Side-chain replacements in a nanobody against a bacterial antitoxin

Target, a bacterial antitoxin: MMDIAEATISKPLHRILSELTGAERFDIALHLATKDLVRLRLKEAEENLKMFAGRYGMSFDQFQRAWESGQIANRHSYEVERDFWEWEAAHTDRVKLNEMLDRLP

Starting nanobody, numbered sequentially along the chain: EVQLVESGGGLVQTGGSLRLSCTASGSISIFNSMGWYRQVPGTQYELVAGISSSGRIRYEDSVKGRFTISRDNAKNTLYLQMNSLKPEDTGMYYCAGLIGFLRTYSWGQGTQVTVSS

All structures and binding outcomes here are computational predictions, not experimental measurements.

1. The mutant carrying L98Q and F101L, both in CDR3, is a far poorer predicted binder than the starting design, which remains the baseline. In the baseline, Leu98 lies against target Trp85 and Glu86, while Phe101 rests on target Asp93 and hydrogen-bonds to it through the backbone. The mutant has no reliable pose. A polar group beside the tryptophan or the loss of an aromatic ring could be responsible.

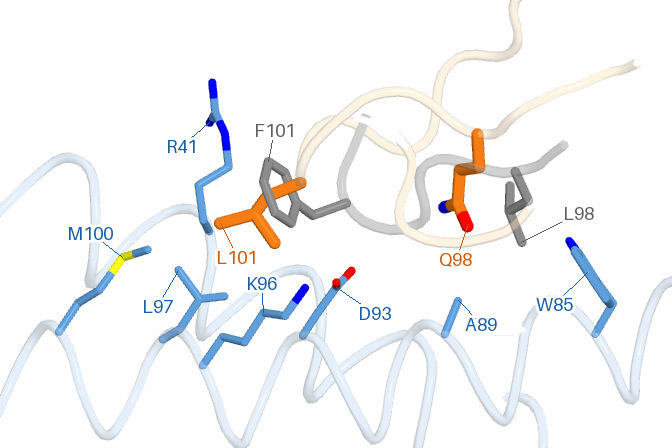
L98Q and F101L near target Trp85, Asp93 and Leu97, with old side chains gray, new ones orange and target residues blue. These views use one predicted model apiece and draw its polar contacts as dashes; the text goes by what most predictions agree on, which may be fewer bonds.

2. Replacing S52H in CDR2 and Y105N in CDR3 is strongly disfavored by the calculation. His52 reaches target Glu88 and hydrogen-bonds to Thr92, where serine only grazed Glu88. The shorter Asn105, however, gives up the tyrosine's packing and hydrogen bond with target Glu86, a loss that may outweigh the gain.

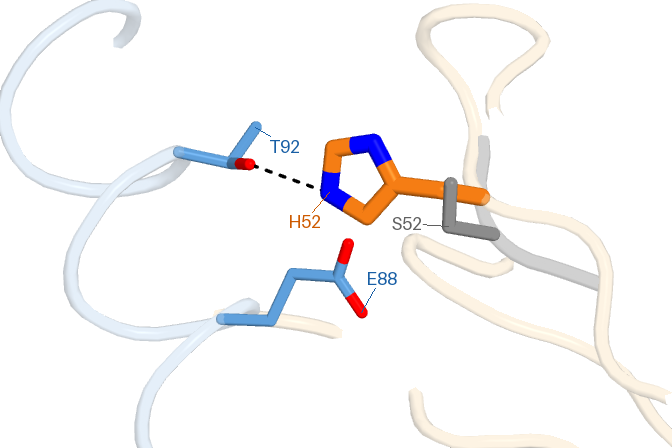
S52H beside target Glu88 and Thr92.

3. With S52T and Y105R, the mutant is far inferior by the score, and no dependable pose emerges. Arginine might seem a natural partner for target Glu86, but it lacks the flat ring of Tyr105. Both mutants lacking that tyrosine fare badly, although each also alters binder position 52.

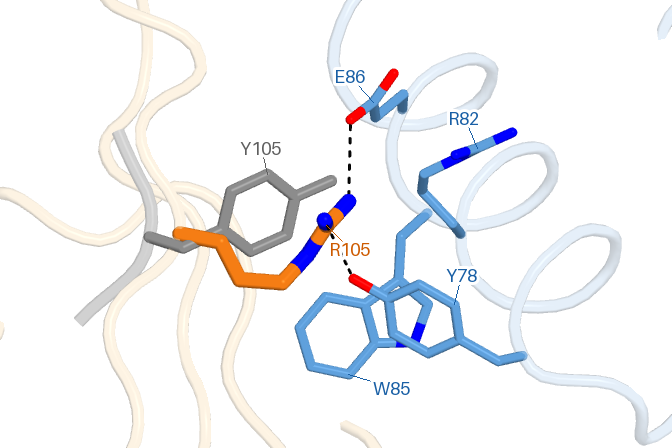
Y105R among target Tyr78, Arg82, Trp85 and Glu86.

4. S33D in CDR1, together with S52N, gives a better predicted binder. Asn52 packs against target Glu88 and hydrogen-bonds to it, as suits an amide donor facing a carboxylate. Asp33 keeps the contact with target Trp85 but brings a negative charge close to Glu88, so Asn52 seems the likelier source of the gain. Binder Arg56 and Arg103 also form new salt bridges, to target Glu68 and Asp93 respectively. This mutant becomes the baseline.

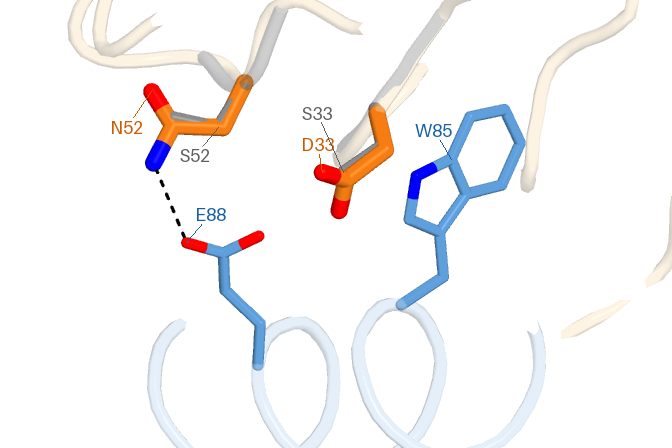
S33D and S52N beside target Trp85 and Glu88.

5. The calculation rates D33N with F101Y about level with the baseline, which stands. Asn33 trades the charge repulsion for a hydrogen bond to target Glu88. Tyr101 keeps the backbone bond to target Asp93 but lies against Arg41, leaving the Asp93, Lys96, Leu97 and Met100 surface that phenylalanine covered. Binder Arg103 also loses its salt bridge, so gains and losses may cancel.

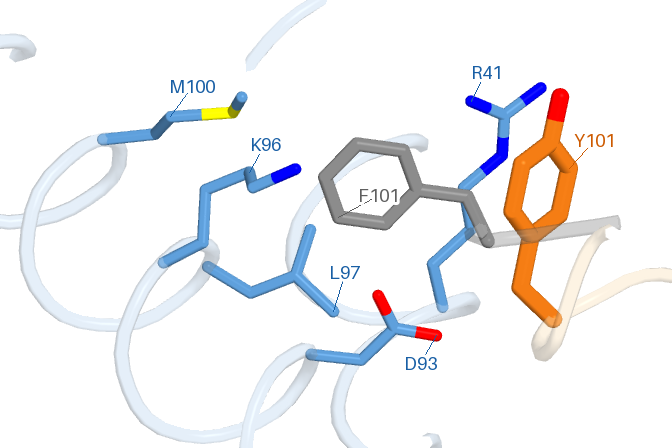
F101Y with target Arg41, Asp93, Lys96, Leu97 and Met100.

6. Two CDR2 replacements, S53H and R58F, make a much poorer predicted binder, with no trustworthy pose. Ser53 only brushed target Thr92, whereas Arg58 lay against target Trp67 and Phe84 and formed a salt bridge with Glu81. Phenylalanine could supply packing but not the charge. That is a plausible cause, though the bulkier His53 may contribute.

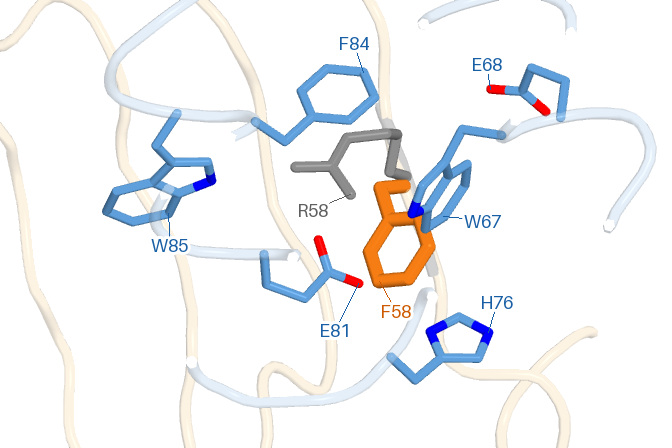
R58F, with the mutant laid onto the earlier design's pose, near target Trp67, Glu81 and Phe84.

7. The CDR3 pair G97Q and F101Y is heavily disfavored by the calculation, and the model cannot place the mutant with confidence. Binder Gly97 sits at the edge of contact with target Trp85. Since Tyr101 was tolerated in mutant 5, suspicion falls on the glutamine, which may crowd the site or distort the loop.

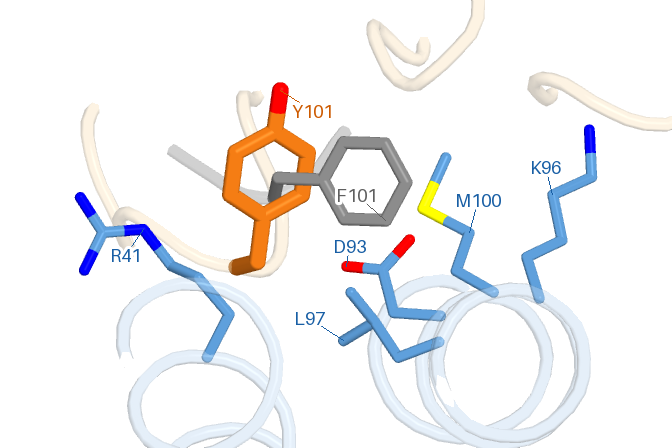
F101Y near target Arg41, Asp93, Lys96, Leu97 and Met100.

8. Combining G100S in CDR3 with F101Y proves superior by the score. Ser100, like the glycine, hardly reaches target Asp93. Tyr101 this time keeps the phenylalanine's backbone bond and its contacts with target Asp93, Lys96, Leu97 and Met100. Binder Arg103 exchanges its salt bridge to Asp93 for contact with target Asn48. These contacts do not readily explain the improvement. Both replacements pass into the new baseline.

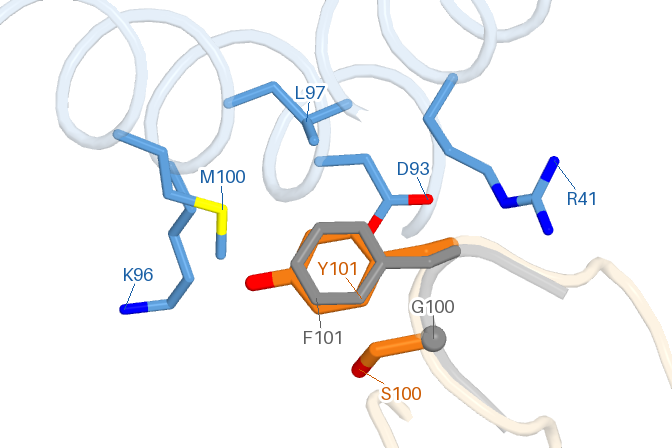
G100S and F101Y near target Asp93, Lys96, Leu97 and Met100.

9. R56T in CDR2, paired with Y101F, leaves predicted binding essentially unchanged, and the baseline is kept. Thr56 makes no lasting contact where arginine formed a salt bridge to target Glu68, and Phe101 reproduces the tyrosine's contacts. Neither that salt bridge nor the tyrosine hydroxyl appears essential.

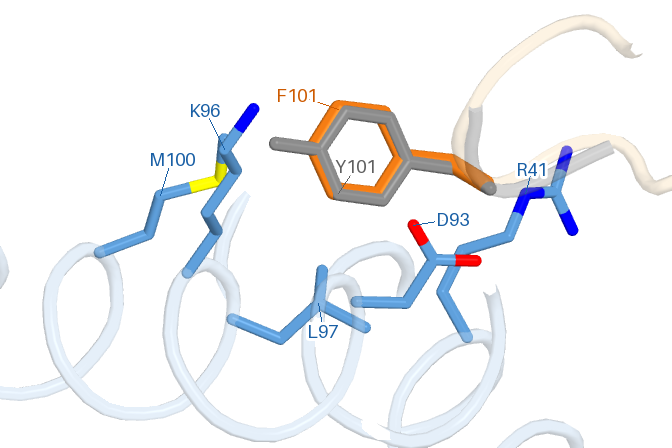
Y101F beside target Asp93, Lys96, Leu97 and Met100.

10. The mutant with N32S in CDR1 and Y101F is a poorer predicted binder. Ser32 still touches target Ala89 but loses the asparagine's packing and hydrogen bond with Thr92. Binder Arg103 gains contact with target Ala90 and regains its Asp93 salt bridge, without rescuing the result. Because Phe101 again matches the tyrosine's contacts, the shortened side chain at 32 is the more probable cause.

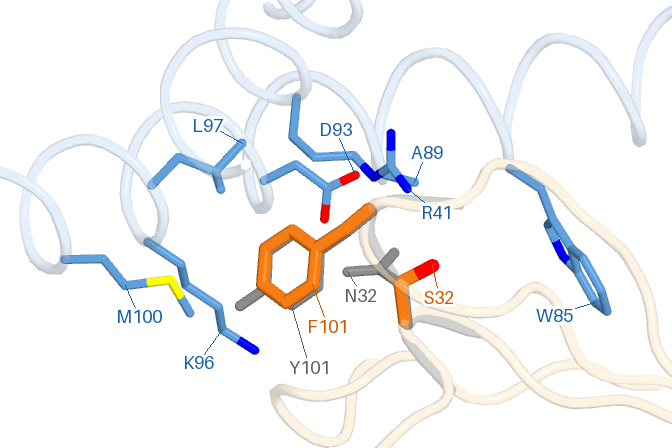
N32S and Y101F near target Ala89, Asp93, Lys96 and Leu97.

11. The calculation favors D33N combined with R103Y in CDR3. Asn33 stays against target Trp85 and again turns repulsion from Glu88 into a hydrogen bond. Where Arg103 touched target Asn48, Tyr103 lies over Ala89 and Ala90 and hydrogen-bonds to Asp93. Small alanines leave room on a helix for a flat ring, and the hydroxyl suits the neighboring acid. Framework Gln44 of the binder also gains contact with target Tyr78. Either replacement may contribute, and both enter the baseline.

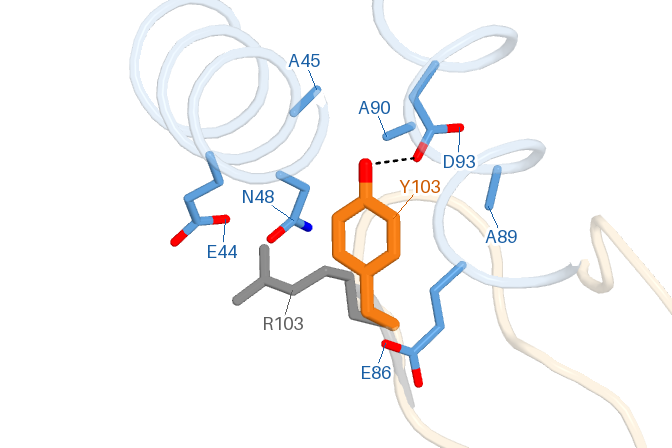
R103Y with target Asn48, Ala89, Ala90 and Asp93.

12. N33S with Y101F is neither superior nor inferior by the score, so the baseline holds. Ser33 keeps the contact with target Trp85 but drops the hydrogen bond to Glu88, and Phe101 sits as the tyrosine did. That bond therefore seems to be worth little, which hints that mutant 11 owes more to Tyr103 or to removal of the negative charge.

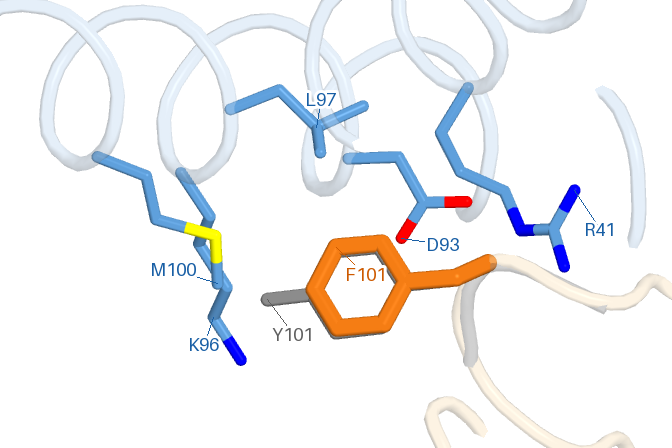
Y101F near target Asp93, Lys96, Leu97 and Met100.

13. Introducing N32V and N52Y yields a far poorer predicted binder. Val32 touches target Ala89 and Thr92, and Tyr52 lies against Trp85 and Glu88 without the asparagine's hydrogen bond. Binder Asn33 gains a bond to the Trp85 backbone, but the framework loses ground: Tyr37 parts from target Tyr78 and Trp85, and Leu47 from Glu81. The large ring at 52 may push the nanobody out of its usual seat.

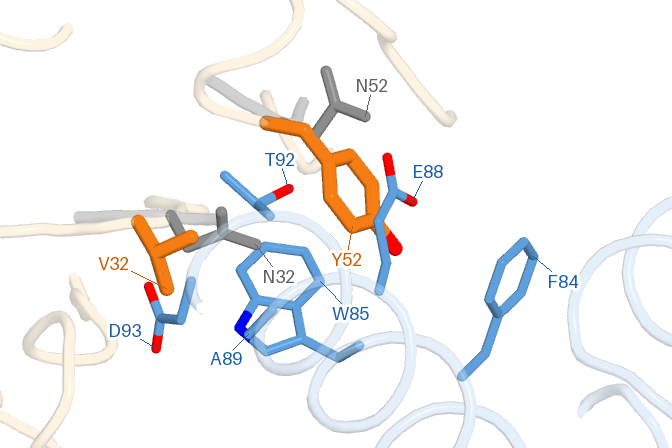
N32V and N52Y near target Trp85, Glu88, Ala89 and Thr92.

14. For S100N with Y101F, the calculation shows no clear preference, and neither replacement is adopted. Asn100 only skims target Asp93 and Lys96. Phe101 keeps the tyrosine's contacts and adds target Arg41, while binder Asn32 gains a hydrogen bond to Asp93. Extra contacts evidently need not improve the prediction.

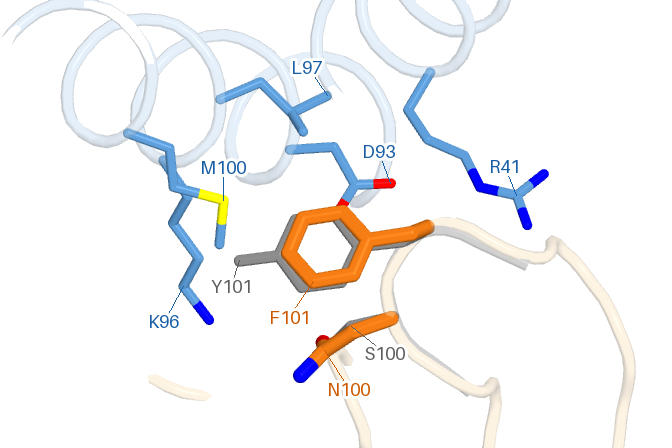
S100N and Y101F with target Arg41, Asp93, Lys96, Leu97 and Met100.

15. N33A with Y103R is markedly inferior by the score. Ala33 still meets target Trp85 but cannot bond to Glu88. Arg103 abandons the tyrosine's contacts with target Ala89, Ala90 and Asp93 and scarcely reaches Glu44 and Asn48. Binder Asn32 and Ser100 gain bonds to Asp93, but Tyr101 slips off target Lys96 and Leu97, and Gln44 off Tyr78. As mutant 12 tolerated losing the bond from position 33, removal of Tyr103 probably matters more.

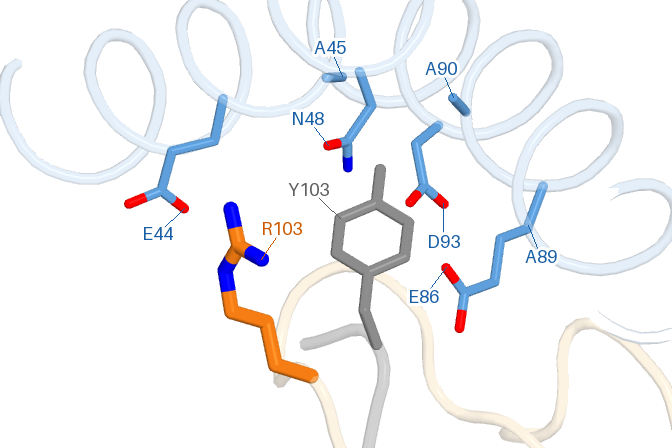
Y103R among target Glu44, Asn48, Ala89, Ala90 and Asp93.

16. The pair Y101A and Y103W is disfavored by the calculation. Ala101 loses the backbone bond to target Asp93 and all packing along Asp93, Lys96, Leu97 and Met100, leaving a faint contact with Arg41. Trp103 covers target Glu86, Ala89 and Ala90 but lacks the tyrosine's bond to Asp93. Binder Asn32 and Ser100 again bond to that aspartate, and Gln44 leaves target Tyr78. The missing ring at 101 is a likely cost, though the two effects cannot be separated.

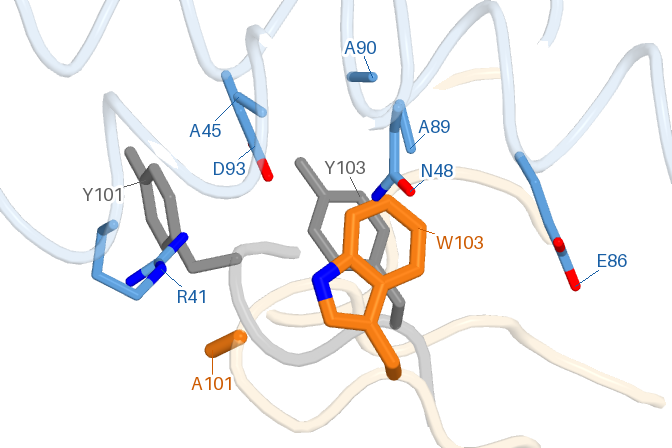
Y101A and Y103W near target Arg41, Glu86, Ala89, Ala90 and Asp93.

The best design overall is mutant 11, which differs from the start by S33N, S52N, G100S, F101Y and R103Y. It is a far better predicted binder than the starting nanobody, and its interface is modelled with confidence.

Final sequence: EVQLVESGGGLVQTGGSLRLSCTASGSISIFNNMGWYRQVPGTQYELVAGINSSGRIRYEDSVKGRFTISRDNAKNTLYLQMNSLKPEDTGMYYCAGLISYLYTYSWGQGTQVTVSS

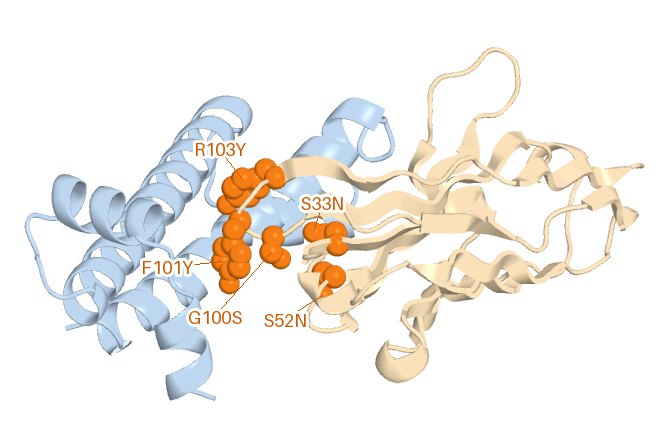
The whole final complex, with the target pale blue, the binder pale orange and side chains that differ from the start as orange spheres.

The predictions favor a binder that covers the target's helical face from Tyr78 to Met100 with aromatic and hydrophobic side chains while offering hydrogen bonds to its acids. In CDR3, this means tyrosine or phenylalanine at 101 against target Asp93, Lys96, Leu97 and Met100, tyrosine at 103 over Ala89 and Ala90, and Leu98 and Tyr105 against Trp85 and Glu86. Near target Glu88, compact neutral polar residues do best: asparagine at binder position 52, and asparagine or serine at 33. Binder Asn32 beside target Ala89 is worth keeping, as is Arg58, which joins aromatic packing to a salt bridge with target Glu81. The framework contributes too, with Tyr37, Gln44, Tyr45 and Leu47 around target Tyr78, Glu81 and Trp85, and Glu60 and Asp61 at the target's Arg75–His76 loop.

Binder positions 56 and 100 appear more forgiving. The predictions argue against large rings at 52, a long side chain at 97, and removal of the rings at 101, 103 or 105. Arginine at 103 or 105 looks a poor substitute for tyrosine, despite the nearby acids. Since every mutant carries two replacements, each of these preferences is an inference from paired changes.